# Tuning a minibinder against a DUF4913 domain-containing protein

The target is a DUF4913 domain-containing protein from Streptomycetaceae, possibly a single domain of a longer chain. Its site is mostly helical, with tryptophans set among acidic side chains and a few arginines.

Target sequence: MSAGHGEGPTLDERVRRWEWFVSEVEEGFDTTWVWEYDQDIRCRDWLHDAWPILTERIRAHYQGELDALDDRFLAATAPIRPHGAGAVANPERWWRHRYPQRVSGTRREDHLPPTWSPTPAYVEL

Starting binder, 86 residues: PSAEEIKRLIREKAKDKAEAEKLIAALEELQQKPGYKRFMALLDDVLNAQGNKYAPAYGAKFFGRDDLRKDRRLAKLAIRIVVLIA

Here is the predicted structure of the unmutated complex.
Amino acid sequence: MSAGHGEGPTLDERVRRWEWFVSEVEEGFDTTWVWEYDQDIRCRDWLHDAWPILTERIRAHYQGELDALDDRFLAATAPIRPHGAGAVANPERWWRHRYPQRVSGTRREDHLPPTWSPTPAYVEL
Amino acid sequence: PSAEEIKRLIREKAKDKAEAEKLIAALEELQQKPGYKRFMALLDDVLNAQGNKYAPAYGAKFFGRDDLRKDRRLAKLAIRIVVLIA
């Protein structure tokens, strides 16, 4: 039961959006848009929520690519530390607990989320 | 805005001549793309914004993804033009 057939972005479009975001983070996430990071990553939330309701054929078609993109994202990010030794909220949404290792743009340390610690490396693009 | 007006703004605002030349070359390449009119409309929105230019500039961030998705290099340069002009 693929809700949104012909009514919204296709599954392929969401995979492309995740791919694009992962590439941006690998190259150096543009800090101009730092407060939109949570909005930008919502395509991966959608993929997670949709995954169990896809057909087995569709899952098999995209599984390898999604796994590879997720591995790239993990390699390009660092964990956001939880408060103290407490449990991480929504651990199944692991991508939400990561921040870029490399950033670009002109916003400096005091203009980044305080949870992005230690401060990402600044790169020139 | 006209392409020449944008080029002048790039020359005025870029940190050095090398950056200005890179962004002007990117603008000239963008002129040959199907989405150029939409890009220029987004720049017009940025230039006409009063006060906070963030919202129209953020919209232009997705131009590269949605219109230039096979050309990440050009898409990044387009976004840099928007950010510079804002």

The binder meets the site with helices 4 and 5. Its Y54, Y58, K61 and V83 gather around the target's W33, while its R65, R72 and A75 lie against the target's W20. Polar contacts reach the target's E24, E27, E36 and D40. All structures and binding outcomes here are computed predictions, not measurements.

## Round 1: N52D+G64I

Against the target, the N52D+G64I form is predicted to perform better than the starting design. Loop position 52 has no steady target contact with either side chain. In helix 4, G64 grazes the target's W20, while I64 has no lasting partner. The binder's K61 also loses its salt bridge to the target's E24. These contacts do not explain the gain, and neither swap can be credited alone. Both carry forward.

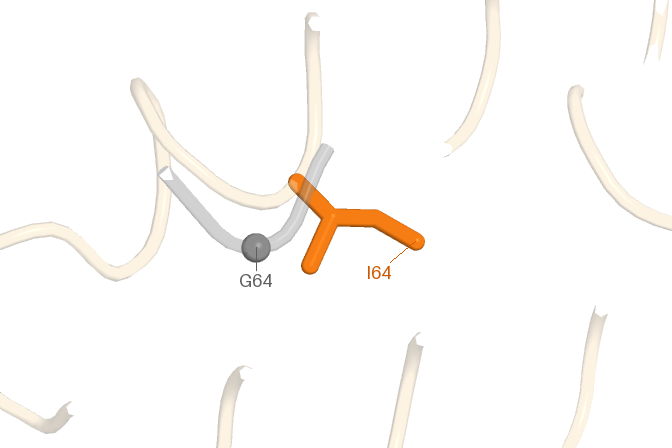
G64I, with the old side chain gray and the new one orange; target residues, blue in close-ups, are too distant to be drawn here. Only one of the repeated predictions is pictured each time, with dashes for its possible hydrogen bonds; the text counts only contacts that most of the models share.

## Round 2: R72W

Introducing R72W lowers predicted affinity relative to the best design so far. In helix 5, R72 rests against the target's W20 and S23, hydrogen-bonds to the W20 backbone and forms a salt bridge with E27. Tryptophan keeps only the packing, suggesting that a large ring cannot replace the polar contacts. R72 stays.

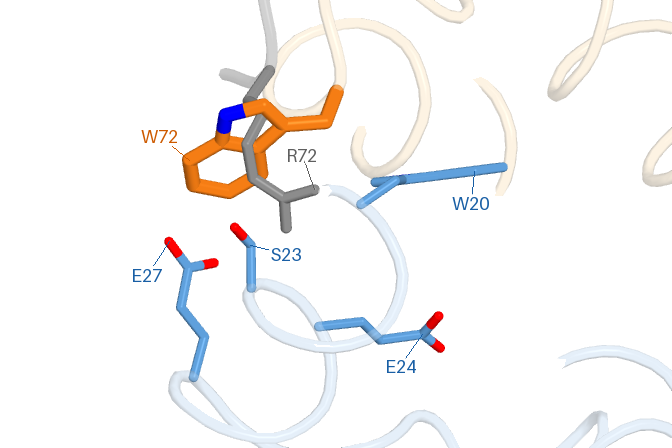
R72W beside the target's W20, S23, E24 and E27.

## Round 3: K61F

In silico, the K61F variant's affinity falls far below that of the best design so far. K61, in helix 4, lies against the target's W33 and pairs with its D40. The variant cannot be placed reliably, so its contacts are unknown. Lysine probably suits this spot because it offers both a hydrocarbon stem for the ring and a charge for the acid. The swap is dropped.

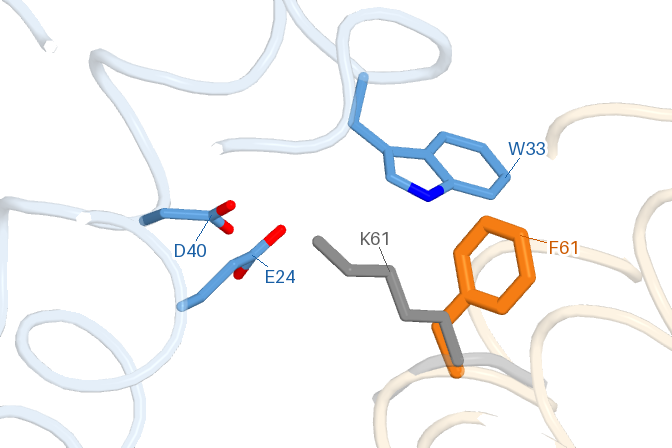
K61F laid onto the earlier pose, with the target's E24, W33 and D40.

## Round 4: R72E

The R72E form is predicted to perform worse against the target than the best design so far. Glutamate still touches the target's W20, but gives up arginine's backbone hydrogen bond, S23 contact and salt bridge to E27. An acid cannot pair with E27, which likely contributes to the loss. R72 is retained.

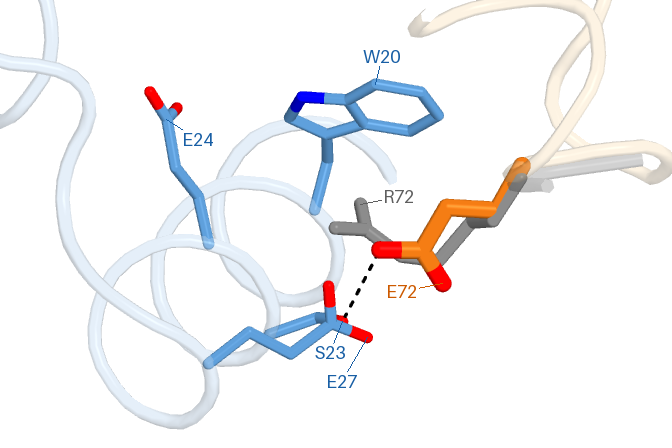
R72E with the target's W20, S23, E24 and E27.

## Round 5: Y58H

Introducing Y58H lowers the binder's modelled affinity. Y58, in helix 4, spans the target's W33, E36 and Q39 and hydrogen-bonds to D40. The smaller histidine reaches only E36, through packing and a hydrogen bond. The binder's R65 gains salt bridges to the target's E24 and D40, but these apparently cannot make up for tyrosine's reach. Y58 stays.

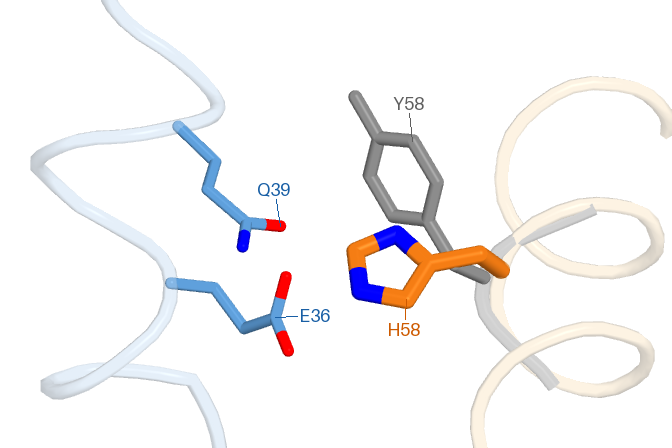
Y58H, with the old binder laid onto the new pose, near the target's E36 and Q39.

## Round 6: I79F

The I79F variant's computed affinity declines relative to the best design so far. I79, in helix 5, makes no lasting contact with the target, whereas phenylalanine reaches the target's W20. The added contact does not explain the decline, though the ring might crowd its neighbors. The swap is set aside.

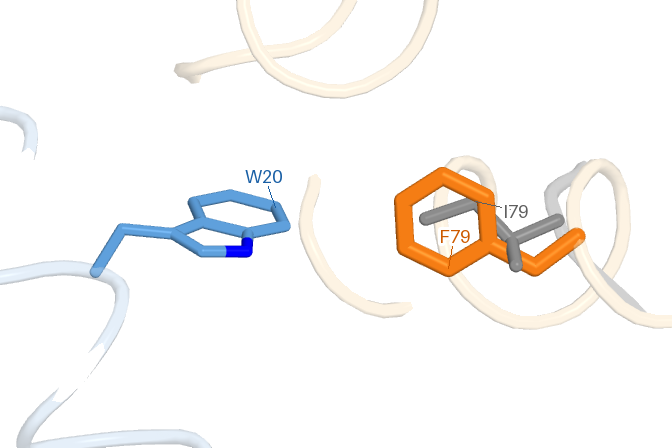
I79F next to the target's W20.

## Round 7: Y54R

Against the target, the Y54R form is predicted to outperform the best design so far. In helix 4, Y54 touches the target's W33 and E36 and hydrogen-bonds to the latter. Arginine stays against E36, now in a salt bridge, and hydrogen-bonds to the target's T32 backbone. The binder's R65 also pairs with the target's D40. A positive charge seems to suit this acidic patch, and Y54R carries forward.

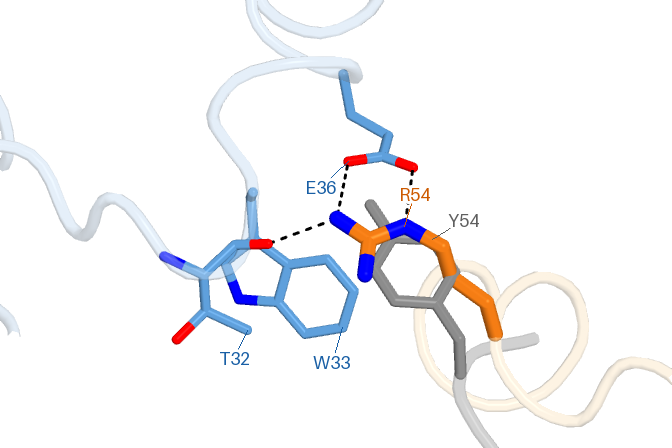
Y54R among the target's T32, W33 and E36.

## Round 8: K15Q

Introducing K15Q leaves predicted affinity about the same. Neither side chain at this loop position holds a steady target contact, which fits the neutral result. The binder's R54 comes near the target's similarly charged R107, with no evident net cost. The best design so far keeps K15.

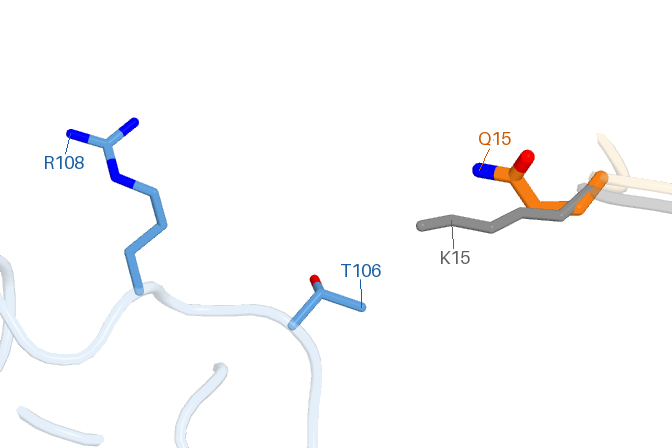
K15Q with the target's T106 and R108.

## Round 9: R72H

In silico, the R72H variant's affinity drops below that of the best design so far. Histidine keeps contact with the target's W20 and hydrogen-bonds to S23, but loses the E27 salt bridge, a likely cause of the drop. Elsewhere, the binder's K15 pairs with the target's E124, while the binder's R65 lets go of the target's D40. R72 remains.

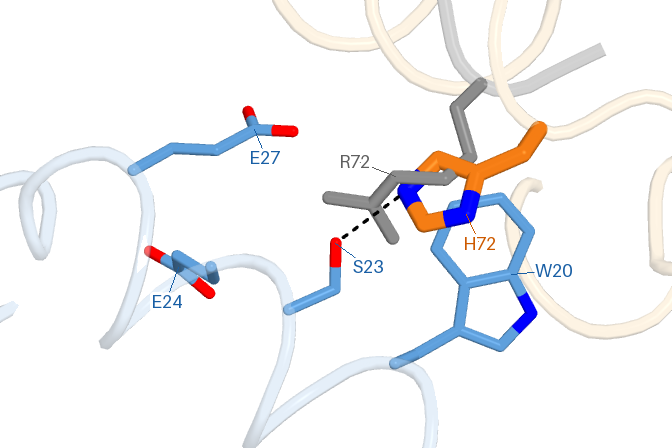
R72H facing the target's W20, S23, E24 and E27.

## Round 10: A57G+Y58R

The A57G+Y58R form is predicted to perform far worse than the best design so far. Beforehand, A57 brushes the target's W33, and Y58 engages the target's W33, E36, Q39 and D40. Afterward, no dependable bound arrangement emerges. Glycine may loosen helix 4 and arginine may fit tyrosine's place poorly, but this round cannot separate the effects. Neither swap is kept.

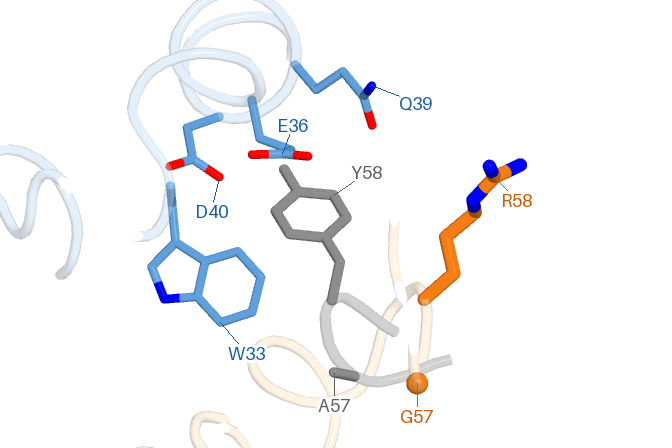
A57G+Y58R laid onto the earlier pose, with the target's W33, E36, Q39 and D40.

## Round 11: Y58S

Introducing Y58S sharply lowers predicted affinity. Serine hydrogen-bonds to the target's E36 and Q39, but lacks tyrosine's packing and its bond to D40. The binder shifts: its R54 trades polar contacts with the target's T32 and E36 for packing against W35, and its D66 loses a salt bridge to the target's R17. The tyrosine ring appears to help seat helix 4, and it stays.

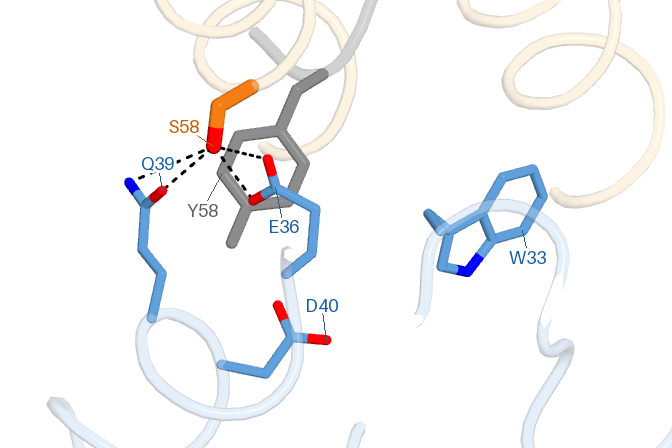
Y58S beside the target's W33, E36, Q39 and D40.

## Round 12: R72F+V83L

The R72F+V83L variant's computed affinity declines steeply from the best design so far. F72 lies across the target's W20, S23, E24 and E27 without arginine's salt bridge. Further along helix 5, L83 touches the target's T32 and W33, as valine does. The binder's K76 and D66 also lose their salt bridges to the target's E27 and R17, respectively. Lost charge pairing is a plausible cause, though V83L may contribute. Both swaps are dropped.

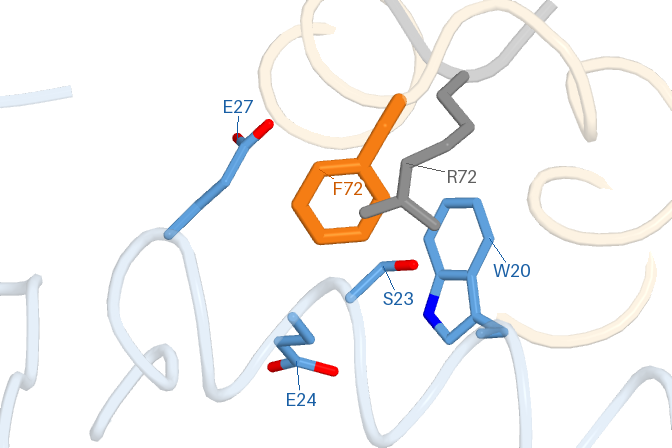
R72F with the target's W20, S23, E24 and E27.

## Round 13: R72Q

Against the target, the R72Q form is expected to fare far worse than the best design so far. Glutamine preserves contact with the target's W20 but has no charge to pair with E27. That loss probably matters, although the contacts do not explain why the penalty is so large. R72 stays.

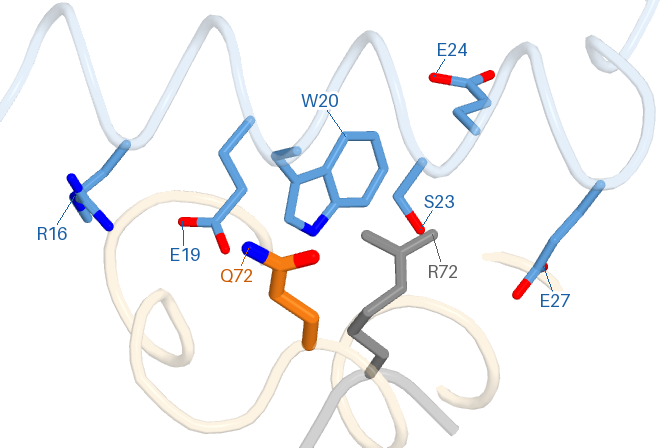
R72Q with target residues including W20, S23, E24 and E27.

## Round 14: R65Q

Introducing R65Q greatly raises predicted affinity over the best design so far. In helix 4, R65 leans on the target's W20 and forms salt bridges with E24 and D40. Glutamine keeps only the W20 contact, while the binder's R54 gains packing against the target's W33. The contacts do not fully explain so large a gain. R65 sits near the target's R17 in the starting design, so relief of charge repulsion is one possibility. R65Q carries forward.

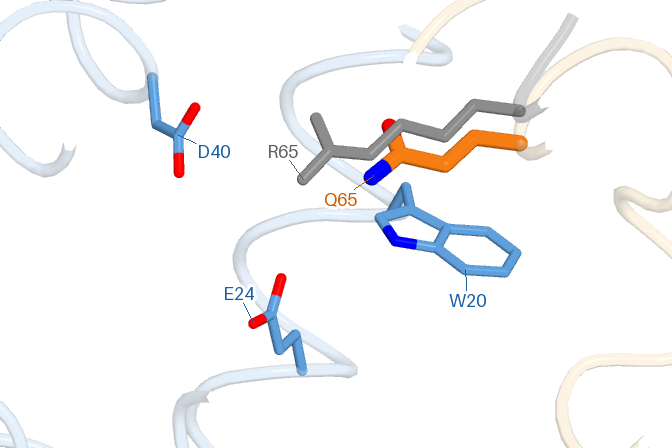
R65Q near the target's W20, E24 and D40.

## Round 15: Q65E+R69W

In silico, the Q65E+R69W variant's affinity is on par with the best design so far. E65 keeps glutamine's packing against the target's W20, adds a hydrogen bond to it and pairs with the target's R17. At loop position 69, tryptophan rests on the target's R16, as arginine does. The binder's F62 backbone also bonds to R17, but its R54 leaves the target's W33. The swaps may each be neutral or may cancel, and neither is adopted.

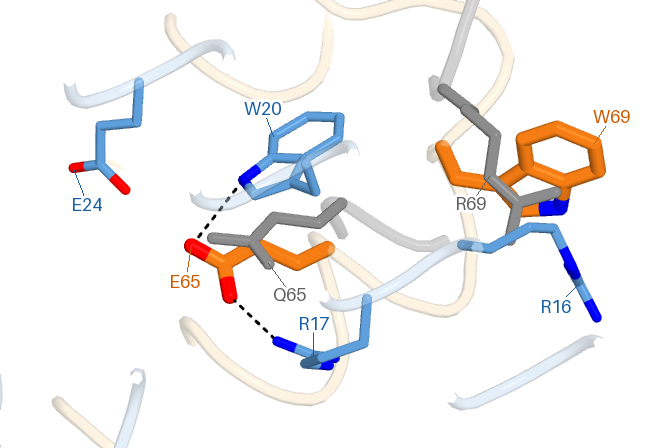
Q65E+R69W with the target's R16, R17, W20 and E24.

## Round 16: Q65R+R72D

The Q65R+R72D form is predicted to perform far worse than the best design so far. Position 65 still touches the target's W20. D72 loses arginine's packing against the target's W20 and S23, and puts a negative charge beside E27 in place of the salt bridge. Both swaps probably hurt, since Q65R undoes the gain of round 14, but their shares are unknown. Both are discarded.

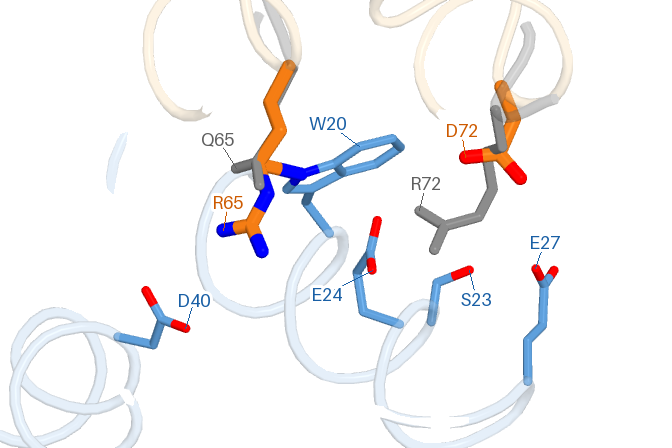
Q65R+R72D with the target's W20, S23, E24, E27 and D40.

## Round 17: Q65F

Introducing Q65F lowers the binder's modelled affinity. Glutamine touches the target's W20, and phenylalanine touches both W20 and R17. The broader contact does not account for the loss; a polar side chain may simply sit more comfortably among these charged neighbors. Q65 remains.

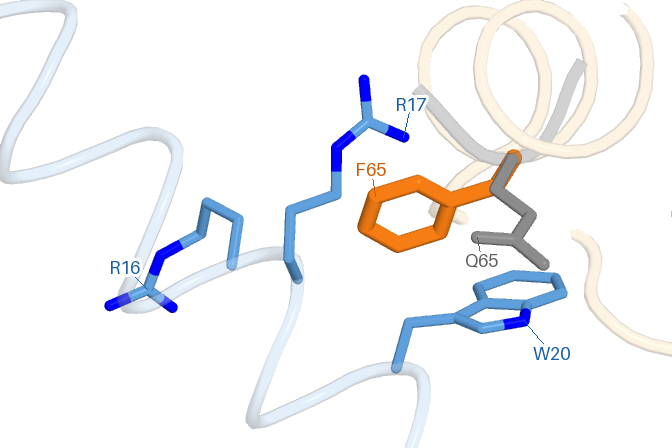
Q65F beside the target's R16, R17 and W20.

## Round 18: Y58R

The Y58R variant's computed affinity falls far below that of the best design so far. Arginine pairs with the target's E36 and touches Q39, but gives up tyrosine's hold on W33 and D40. The binder shifts, and its R54 loses the target's T32 and W33. Y58R is thus damaging even without A57G, suggesting that shape matters more here than complementary charge. Y58 stays.

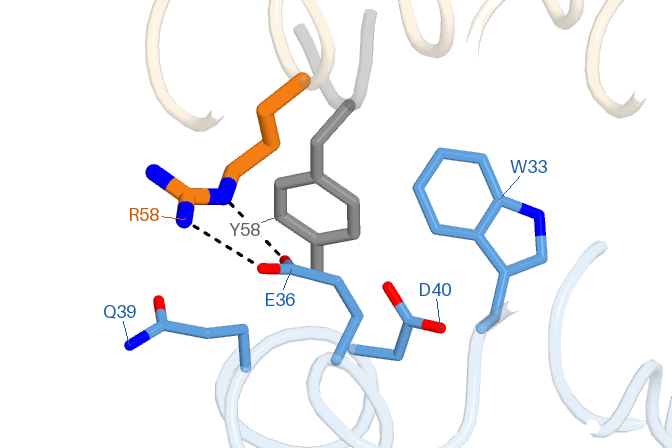
Y58R among the target's W33, E36, Q39 and D40.

## The final design: N52D+Y54R+G64I+R65Q

The overall best is the design from round 14. It is predicted to bind far better than the start, with a confidently modelled interface.

Final sequence: PSAEEIKRLIREKAKDKAEAEKLIAALEELQQKPGYKRFMALLDDVLNAQGDKRAPAYGAKFFIQDDLRKDRRLAKLAIRIVVLIA

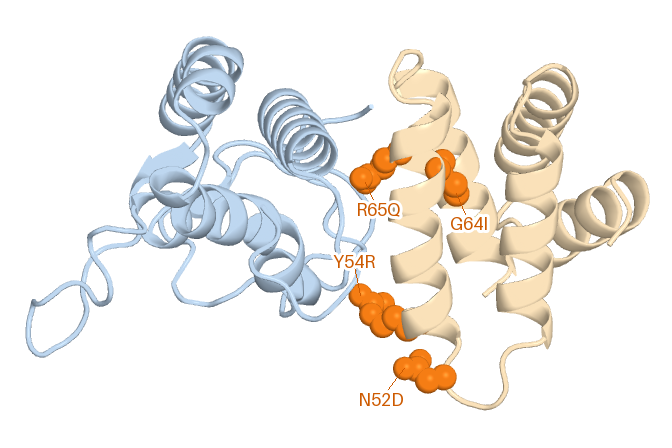
The final complex, with the target pale blue, the binder pale orange and the side chains that differ from the start as orange spheres.

## What this target wants from a binder

Around the target's W33, the predictions favor a tyrosine flanked by positive side chains on binder helix 4. Y58 covers the target's W33, E36 and Q39 and hydrogen-bonds to D40. The binder's R54 pairs with the target's E36 and reaches the T32 backbone, while the binder's K61 links the target's W33 and D40.

Around the target's W20, they favor arginine at binder position 72, where it combines packing with a salt bridge to the target's E27. At binder position 65 they prefer neutral, polar glutamine to arginine or phenylalanine, with glutamate tolerated at least alongside R69W. The binder's F62, R69, A75, K76 and V83 complete the interface, though no round tests them individually.

The predictions argue against replacing the binder's Y58 or R72, and against phenylalanine at 61, 65 or 79. Extra aromatic contact or another salt bridge is no guarantee of improvement: the favored side chains mostly lie against a target tryptophan while offering a polar tip to a neighboring acid.